The target is a bacterial Clan AA aspartic protease.

Target sequence: MGHVFAEIVLINPRKPDLESIKVKALVDTGALMLCIPEHIALQLELETESMREVSVADGRNKNVPYVGPIRVNFEKRFCFVGALVLGNEVLLGAVPMEDMDLVVSPSRREITADPSSPNIPHARVKSSNSHFSLLLQ

Starting minibinder: QSRRERFRAFFDRVRAALPPEARERFDAAIPLYLEILDNVPEDDPLSDEDYFRAFANGARLAMGPEAFRRYRRVV

Structure prediction before any mutation:
């Protein structure tokens, strides 16, 4: 089973004259947030809302910009989210997936609508992740 | 009724359902939501309901789980 990718369009909803960016995002439901590389944040002229502490793969913590708002389009669905400026590729995390009522189809290696309740996503807060609890303060 | 007026009514309904501690953060986001709506083309094919859901979902972390459940019951 290889990686799952989704073709998404990223838009700065505050600057409609800017060209949108179409990318293949790596679907990573182990990540909570949308993650984007710095060059995409700059190209979309996104503003930094805050700095967020995240855990990187080597176990260290890192402060990264949290930027937005960003409109994410996938097929006929969309959401408004912020993103962490982190890494070299676009990661489509659990928040944008849930906000668009999307799930991974393992057998087809693609994203599909959540068949259980695509119009009423369940609210879940992972209390053990202190990096995201700062948003609620 | 204009789109702006419909969304103002929607925001008022959401605000009324929020606990006091979440209202300040929600109130702070309203100008941004209205700015985003002003940038939507008039011939946009998406419904007001699609935008209601997108804004509500985007505010989920700011609201907290209890307020978000109350909000979802009214939307």
């Amino acid at each position: 089973m290889g990686h799952v990718f989704a073709e998404i369009v990223l838009i700065n909803p505050r600057k409609p004259d800017l060209e949108s960016i179409k990318v293949k995002a790596l679907v990573d439901t182990g990540a909570l947030m949308l993650c984007i590389p710095e060059h995409i944040a700059l190209q979309l002229e996104l503003e930094t809302e805050s700095m967020r502490e995240v855990s990187v793969a080597d176990g260290r913590n890192k402060n990264v910009p949290y930027v937005g708002p960003i409109r994410v389009n996938f097929e006929k669905r969309f959401c408004f989210v912020g993103a962490l400026v982190l890494g070299n590729e676009v990661l489509l995390g659990a928040v944008p997936m849930e906000d668009m009522d999307l799930v991974v189809s393992p057998s087809r290696r693609e994203i599909t609508a959540d068949p259980s309740s695509p119009n009423i996503p369940h609210a879940r807060v992972k209390s053990s992740n202190s990096h995201f609890s700062l948003l609620l303060q | 009724q204009s789109r702006r007026e419909r969304f103002r009514a929607f925001f008022d309904r959401v605000r009324a359902a929020l606990p006091p501690e979440a209202r300040e953060r929600f109130d702070a986001a309203i100008p941004l939501y209205l700015e985003i709506l002003d940038n939507v083309p008039e011939d946009d094919p998406l419904s007001d309901e699609d935008y209601f859901r997108a804004f509500a979902n985007g505010a989920r972390l700011a609201m907290g789980p209890e307020a978000f459940r109350r909000y979802r019951r009214v939307v």

All the structures and effects described here come from computational predictions evaluated at the binding interface, and none has been measured.

The first mutant combines N39V and P65M, and predicted affinity falls sharply. In the binder's helix 2, Asn39 hydrogen-bonds to the backbone of target Pro13 and rests against Pro16, while Pro65 in helix 4 has no lasting contact. Valine cannot make that side-chain hydrogen bond, which may explain the loss, but the mutant has no reliable pose to inspect.

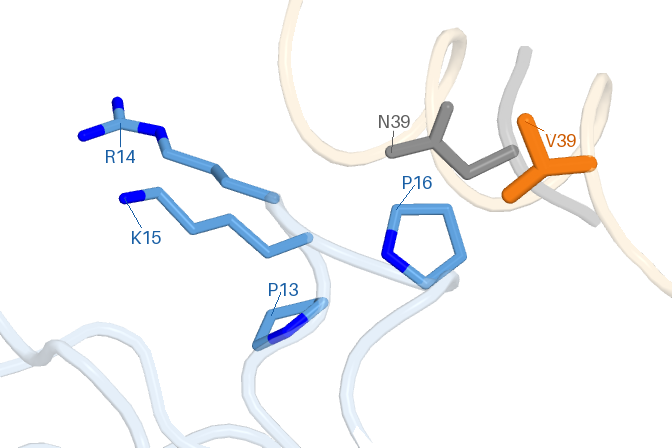
N39V beside target Pro13, Arg14 and Pro16, with the old side chain in gray, the new one in orange and target residues in blue. Each close-up shows one of several predicted models, with close polar atoms joined by dashes; the text goes by what most predictions agree on, which may be fewer bonds.

E35T with R72M also brings a large fall in predicted affinity. Binder Glu35, in helix 2, forms a salt bridge with target Arg14, and binder Arg72, in helix 4, hydrogen-bonds to the backbone of target Asn119. Both replacements are uncharged, and either could be why the model no longer places the binder with confidence.

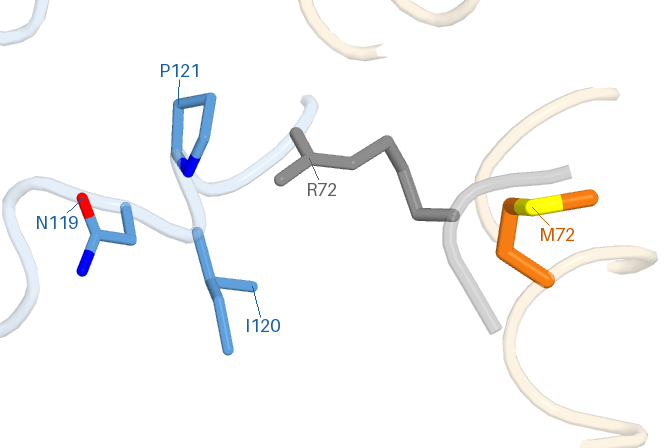
R72M near target Asn119, Ile120 and Pro121.

With R6A in helix 1 and A59L in helix 3, predicted affinity drops steeply and the pose becomes uncertain. Neither original residue touches the target consistently, so contacts don't explain this. The substitutions may disturb the binder's own fold.

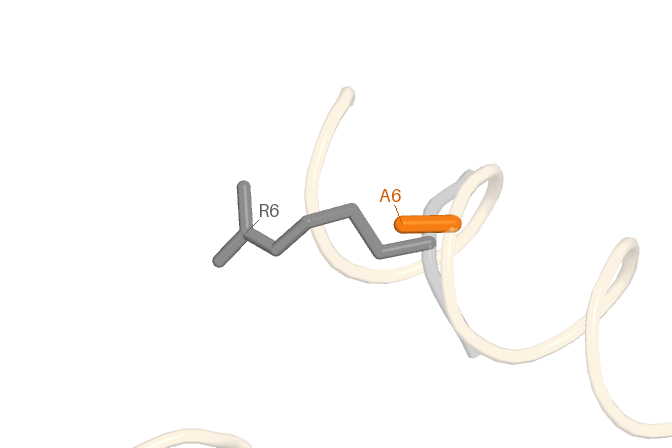
R6A, with no target residue near enough to draw.

I36Y on its own lowers predicted affinity a great deal. Ile36, in helix 2, nestles against the target's Pro13, Pro69 and Phe80. No dependable pose emerges with tyrosine, suggesting that this nonpolar patch suits a compact aliphatic side chain better than a large ring with a hydroxyl.

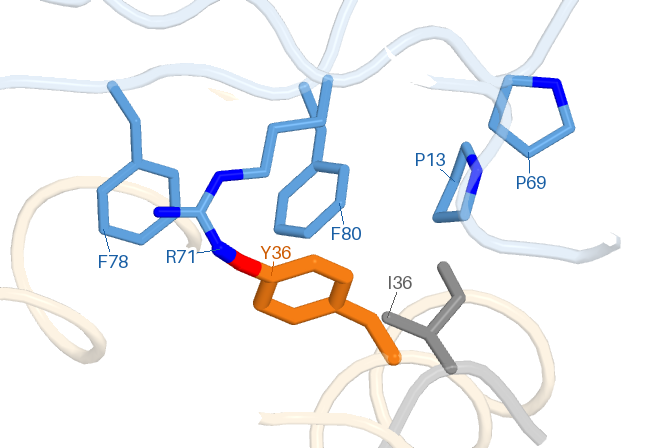
I36Y among target Pro13, Pro69, Arg71, Phe78 and Phe80.

Pairing I36T with Y51W sends predicted affinity far down, again without a trustworthy pose. Threonine brings a smaller, more polar group to Ile36's patch. Tryptophan adds bulk in helix 3, where Tyr51 lies against Phe78 and Phe80 on the target's strand. Either could spoil the fit.

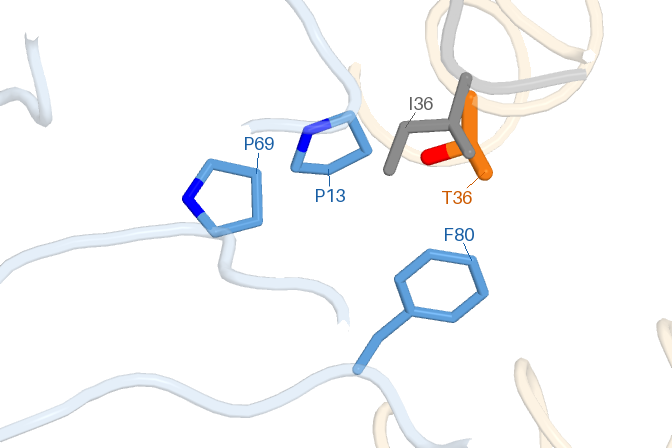
I36T next to target Pro13, Pro69 and Phe80.

R53D makes predicted affinity fall and leaves the binder's placement unclear. Arg53, in helix 3, only grazes target Asn119, so little direct contact is at stake. The charge reversal may be the problem, since this helix also meets the target's acidic Glu98 and Asp99.

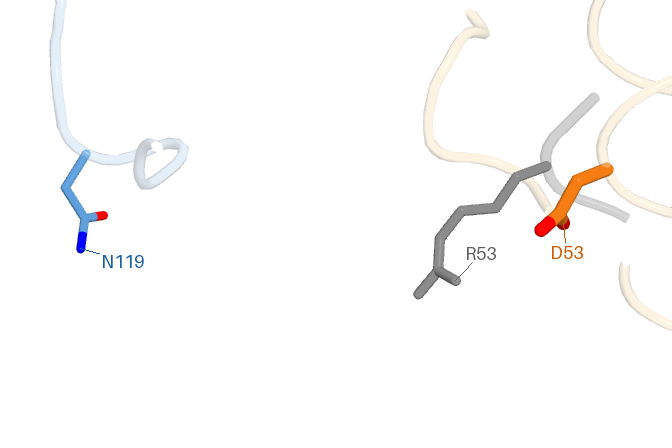
R53D near target Asn119.

For L32W plus R72F, predicted affinity falls a long way. Leu32, in helix 2, sits against target Arg14 and Pro69, where tryptophan may be too large. Phenylalanine at 72 cannot donate arginine's hydrogen bond to target Asn119. The pose is too uncertain to tell which matters more.

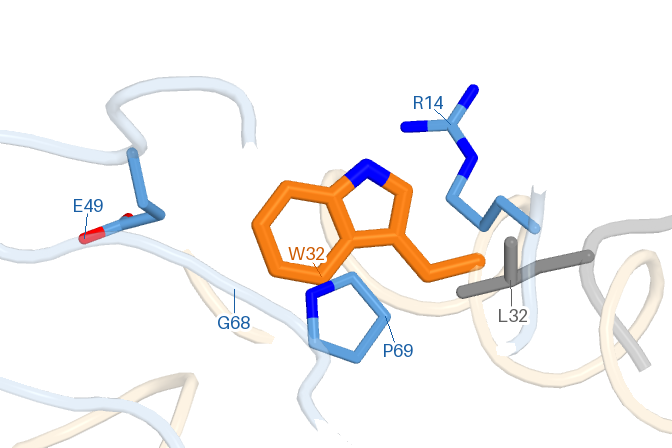
L32W with target Arg14, Glu49, Gly68 and Pro69.

The I36F and R72V mutant loses much of its predicted affinity and has no convincing pose. An aromatic ring again replaces the isoleucine facing target Pro13, Pro69 and Phe80, this time without a hydroxyl. That fits a size limit, but valine also removes Arg72's hydrogen bond, so the test isn't clean.

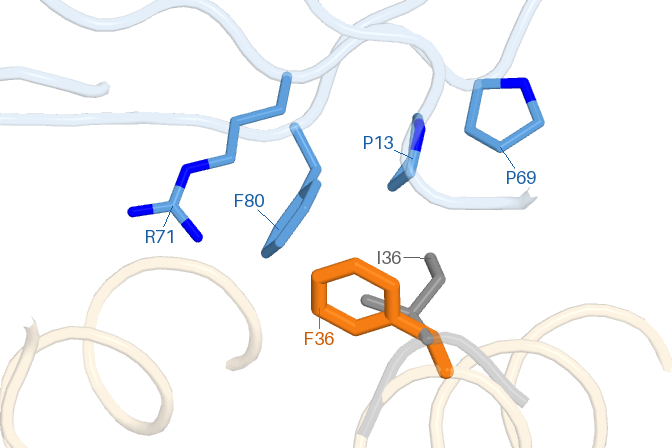
I36F among target Pro13, Pro69, Arg71 and Phe80.

R60K together with R72E produces a steep fall in predicted affinity. Arg60, in helix 3, forms salt bridges with Glu98 and Asp99 on a target helix. Lysine keeps the charge but offers fewer hydrogen-bonding options, while glutamate at 72 reverses a charge and cannot donate to the target backbone. With no settled pose, neither can be singled out.

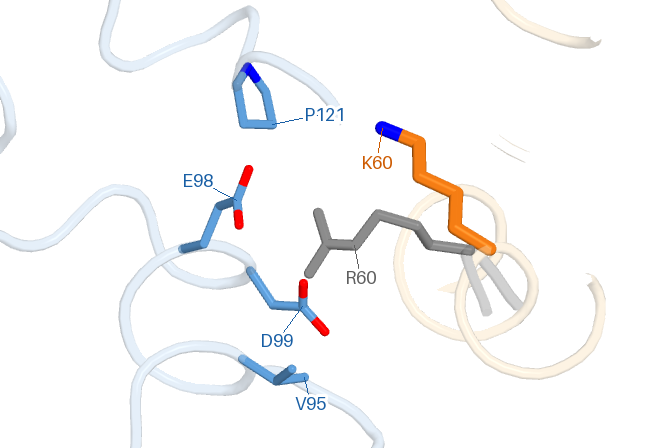
R60K facing target Val95, Glu98 and Asp99.

A62T leaves predicted affinity about where it was. Neither alanine nor threonine at this helix 3 position makes steady contact with the target. The binder moves somewhat, so its Arg60 gains contact with target Val95 while its Leu61 leaves target Met33, apparently an even trade. The substitution is not kept.

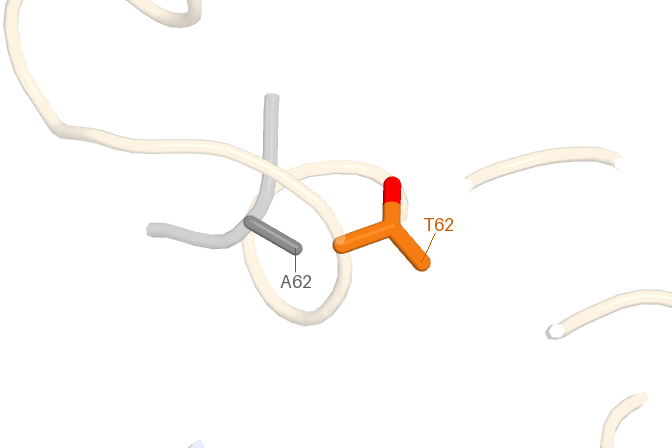
A62T, with no target residue within drawing range.

Predicted affinity is also essentially unchanged by D50E and A59Q, both in helix 3. Asp50 leans on target Phe78, whereas the longer glutamate only brushes it in a shifted pose. Position 59 still has no regular contact. Asp50's packing therefore seems to matter little, and neither substitution is carried forward.

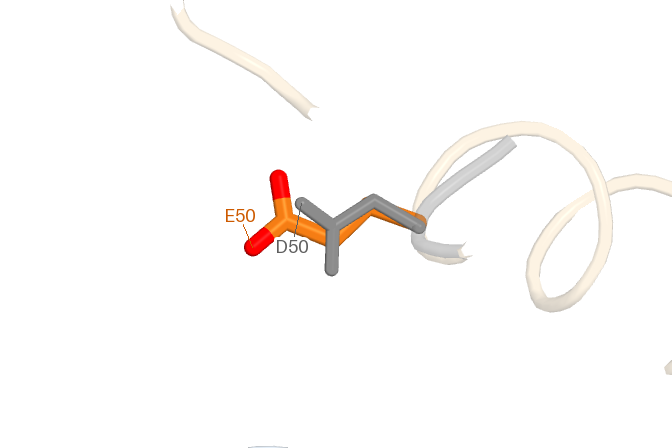
D50E, with no target residue close enough to show.

When R72W is made alone, predicted affinity falls and the pose is unreliable. This isolates a position so far changed only in pairs. Tryptophan presumably cannot reproduce the reach and charge of the arginine that bonds to target Asn119's backbone, and the loss of that arginine may have hurt the earlier mutants too.

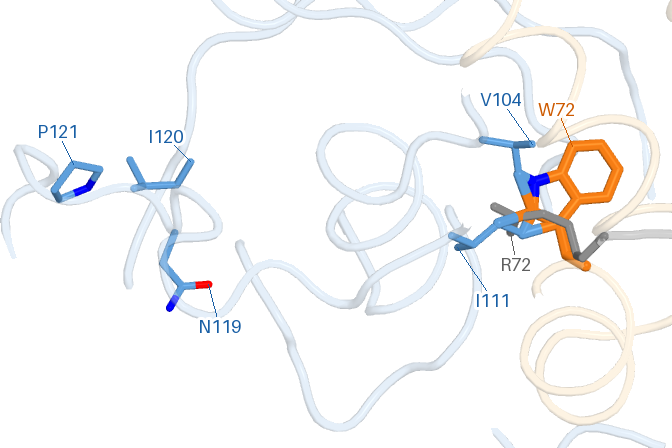
R72W near target Val104, Ile111, Asn119, Ile120 and Pro121.

With L46Y and F55L, predicted affinity rises. Leu46, in the loop between helices 2 and 3, touches only target Phe78, while tyrosine covers Lys76 as well. In helix 3, leucine keeps Phe55's contact with target Phe80 using a smaller side chain, and the pose adjusts. The broader loop contact is a plausible cause, though either substitution may contribute. This becomes the best design so far, and the next mutants build on it.

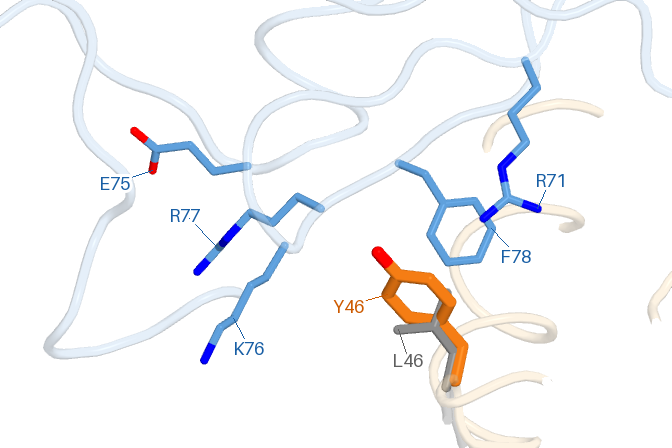
L46Y alongside target Arg71, Lys76, Arg77 and Phe78.

Adding A54M and R69K lowers predicted affinity. Methionine at 54, in helix 3, contacts target Phe78 and Phe80 just as alanine does, but the binder adopts a different pose, perhaps to make room for it. At binder position 69, in helix 4, neither arginine nor lysine has a stable contact. Crowding at 54 is the likelier explanation, but it isn't tested separately.

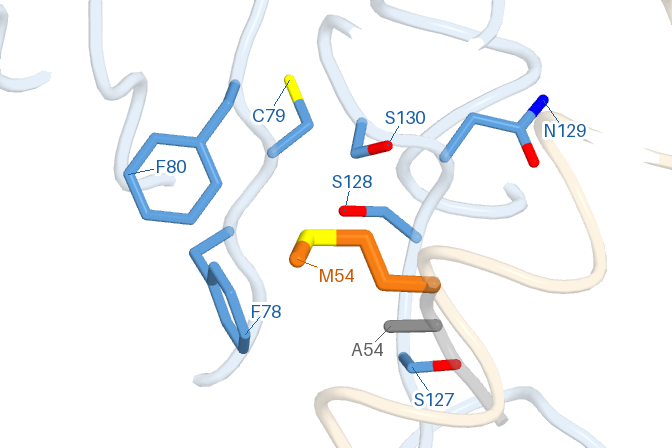
A54M by target Phe78, Cys79, Phe80 and residues Ser127 to Ser130.

Predicted affinity falls with Y46M. Methionine still reaches target Lys76 and Phe78, and the shifted pose even adds a salt bridge from binder Asp44 to target Arg71. The contacts alone don't account for the loss. A flat, rigid ring may simply fit this surface better than a flexible chain, and Tyr46 stays.

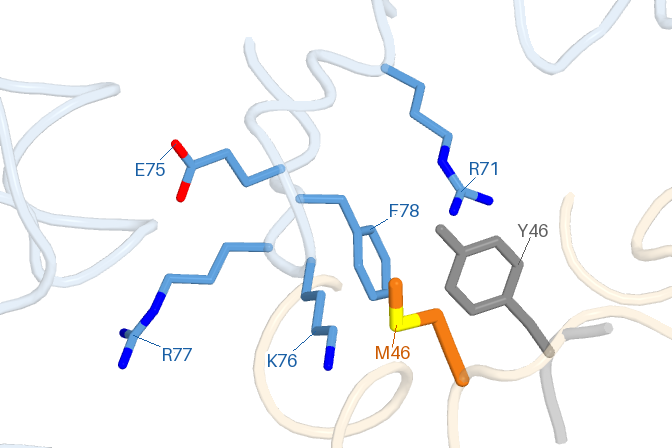
Y46M alongside target Arg71, Lys76, Arg77 and Phe78.

L61E raises predicted affinity. In the best design so far, Leu61 in helix 3 makes only glancing contact with target Tyr66, whereas glutamate forms a salt bridge with target Arg52. An underused hydrophobic residue thus gives way to a complementary charge, which probably drives the gain. As the pose shifts, binder Tyr51 also settles against target Arg71, and binder Asn57 stops packing against target Asp99. Glu61 is carried forward.

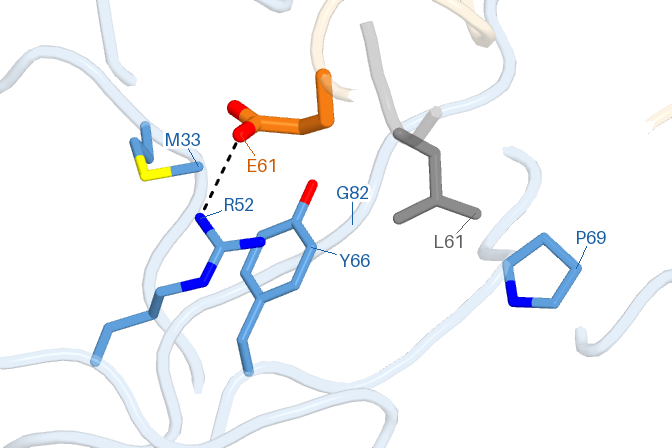
L61E with target Met33, Arg52 and Tyr66.

F68Y, in helix 4, makes no appreciable difference to predicted affinity. Phe68 just skims target Glu98 and Asp99. Tyrosine's hydroxyl adds a hydrogen bond to Asp99, and a shift in pose brings binder Asn57 back against that same residue. The new bond may only repay the cost of displacing water from the carboxylate. Phe68 is retained.

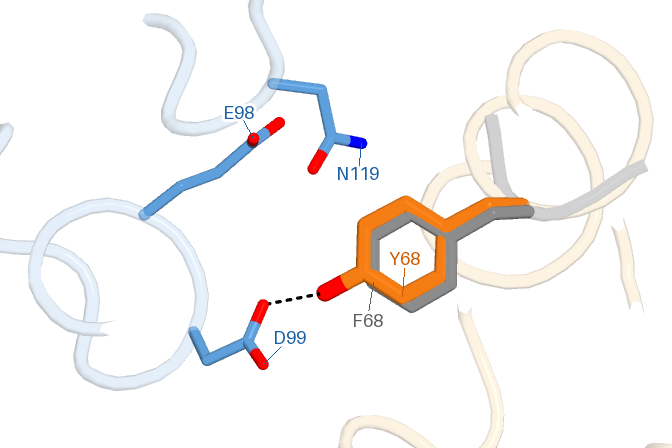
F68Y near target Glu98, Asp99 and Asn119.

Y46K combined with Y51R causes a large fall in predicted affinity, with no credible pose. By now, binder Tyr46 hydrogen-bonds to the backbone of target Lys76 and lies against Lys76 and Phe78. Binder Tyr51 hydrogen-bonds to target Arg71 and nests against Arg71, Phe78 and Phe80. The substitutions remove both rings and put positive charges beside a lysine and an arginine, so lost packing and repulsion could both contribute.

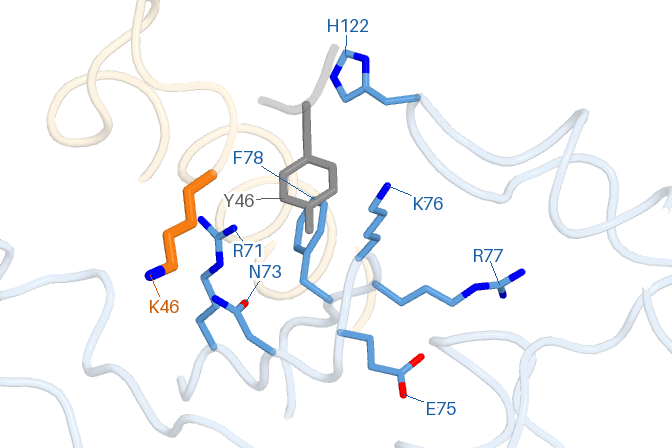
Y46K near target Arg71, Glu75, Lys76, Arg77 and Phe78.

With G58S and P65E, predicted affinity rises. Gly58, in helix 3, hardly reaches target Phe80, while serine's small side chain rests against it. Position 65 remains without steady contact, though replacing proline could alter helix 4. Elsewhere, binder Arg69 gains a salt bridge to target Glu98, and binder Arg60 loses its bridge to target Asp99. The credit can't be divided between the substitutions, and both are kept.

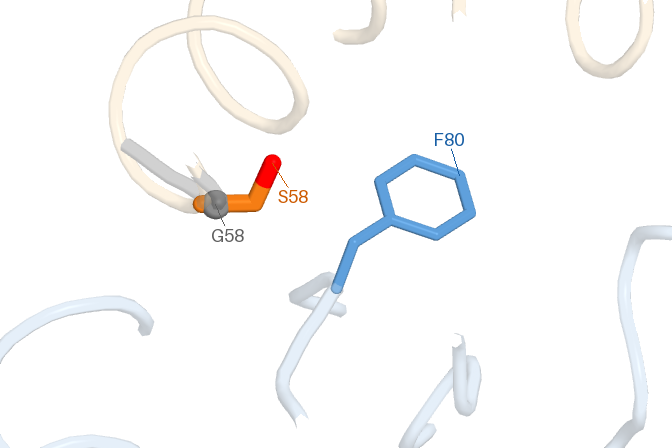
G58S next to target Phe80.

The best design overall carries L46Y, F55L, G58S, L61E and P65E. Its predicted affinity is far higher than that of the starting binder, and its interface is modelled with confidence.

Final sequence: QSRRERFRAFFDRVRAALPPEARERFDAAIPLYLEILDNVPEDDPYSDEDYFRALANSAREAMGEEAFRRYRRVV

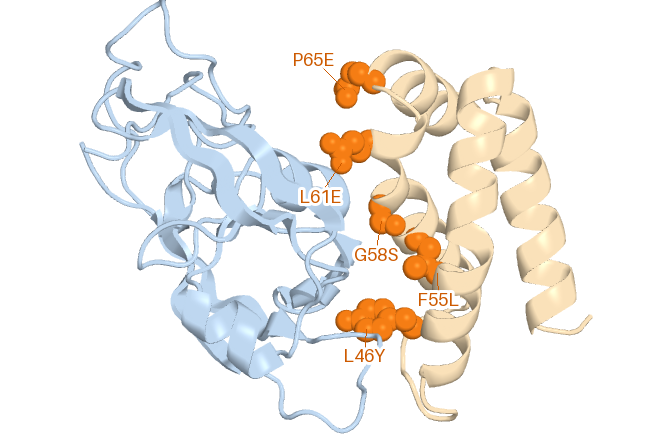
The whole final complex, with the target in pale blue, the binder in pale orange and the side chains that differ from the start as orange spheres.

The predictions favor a binder that covers the target's Phe78 and Phe80 with closely fitted side chains: tyrosines at binder positions 46 and 51, leucine at 55, and small residues at 54 and 58. The tyrosines supply both packing and hydrogen bonds, to the target's Lys76 backbone and Arg71 respectively. Next to them, the target's Pro13, Arg14 and Pro69 appear to suit aliphatic residues such as binder Leu32 and Ile36, with binder Asn39 bonding to the Pro13 backbone.

Around that core, the predictions favor matched charges. Binder Glu35 and Glu61 pair with target Arg14 and Arg52, binder Arg60 and Arg69 pair with target Glu98, and binder Arg72 ends up paired with target Asp101.

The clearest things to avoid, each tested alone, are tyrosine at 36, methionine at 46, aspartate at 53 and tryptophan at 72, and every mutant that replaces Ile36 or Arg72 has lower predicted affinity. Paired substitutions also argue, less firmly, against extra bulk at 32, 51 and 54, and against positive charges at 46 and 51, which face the target's Lys76 and Arg71.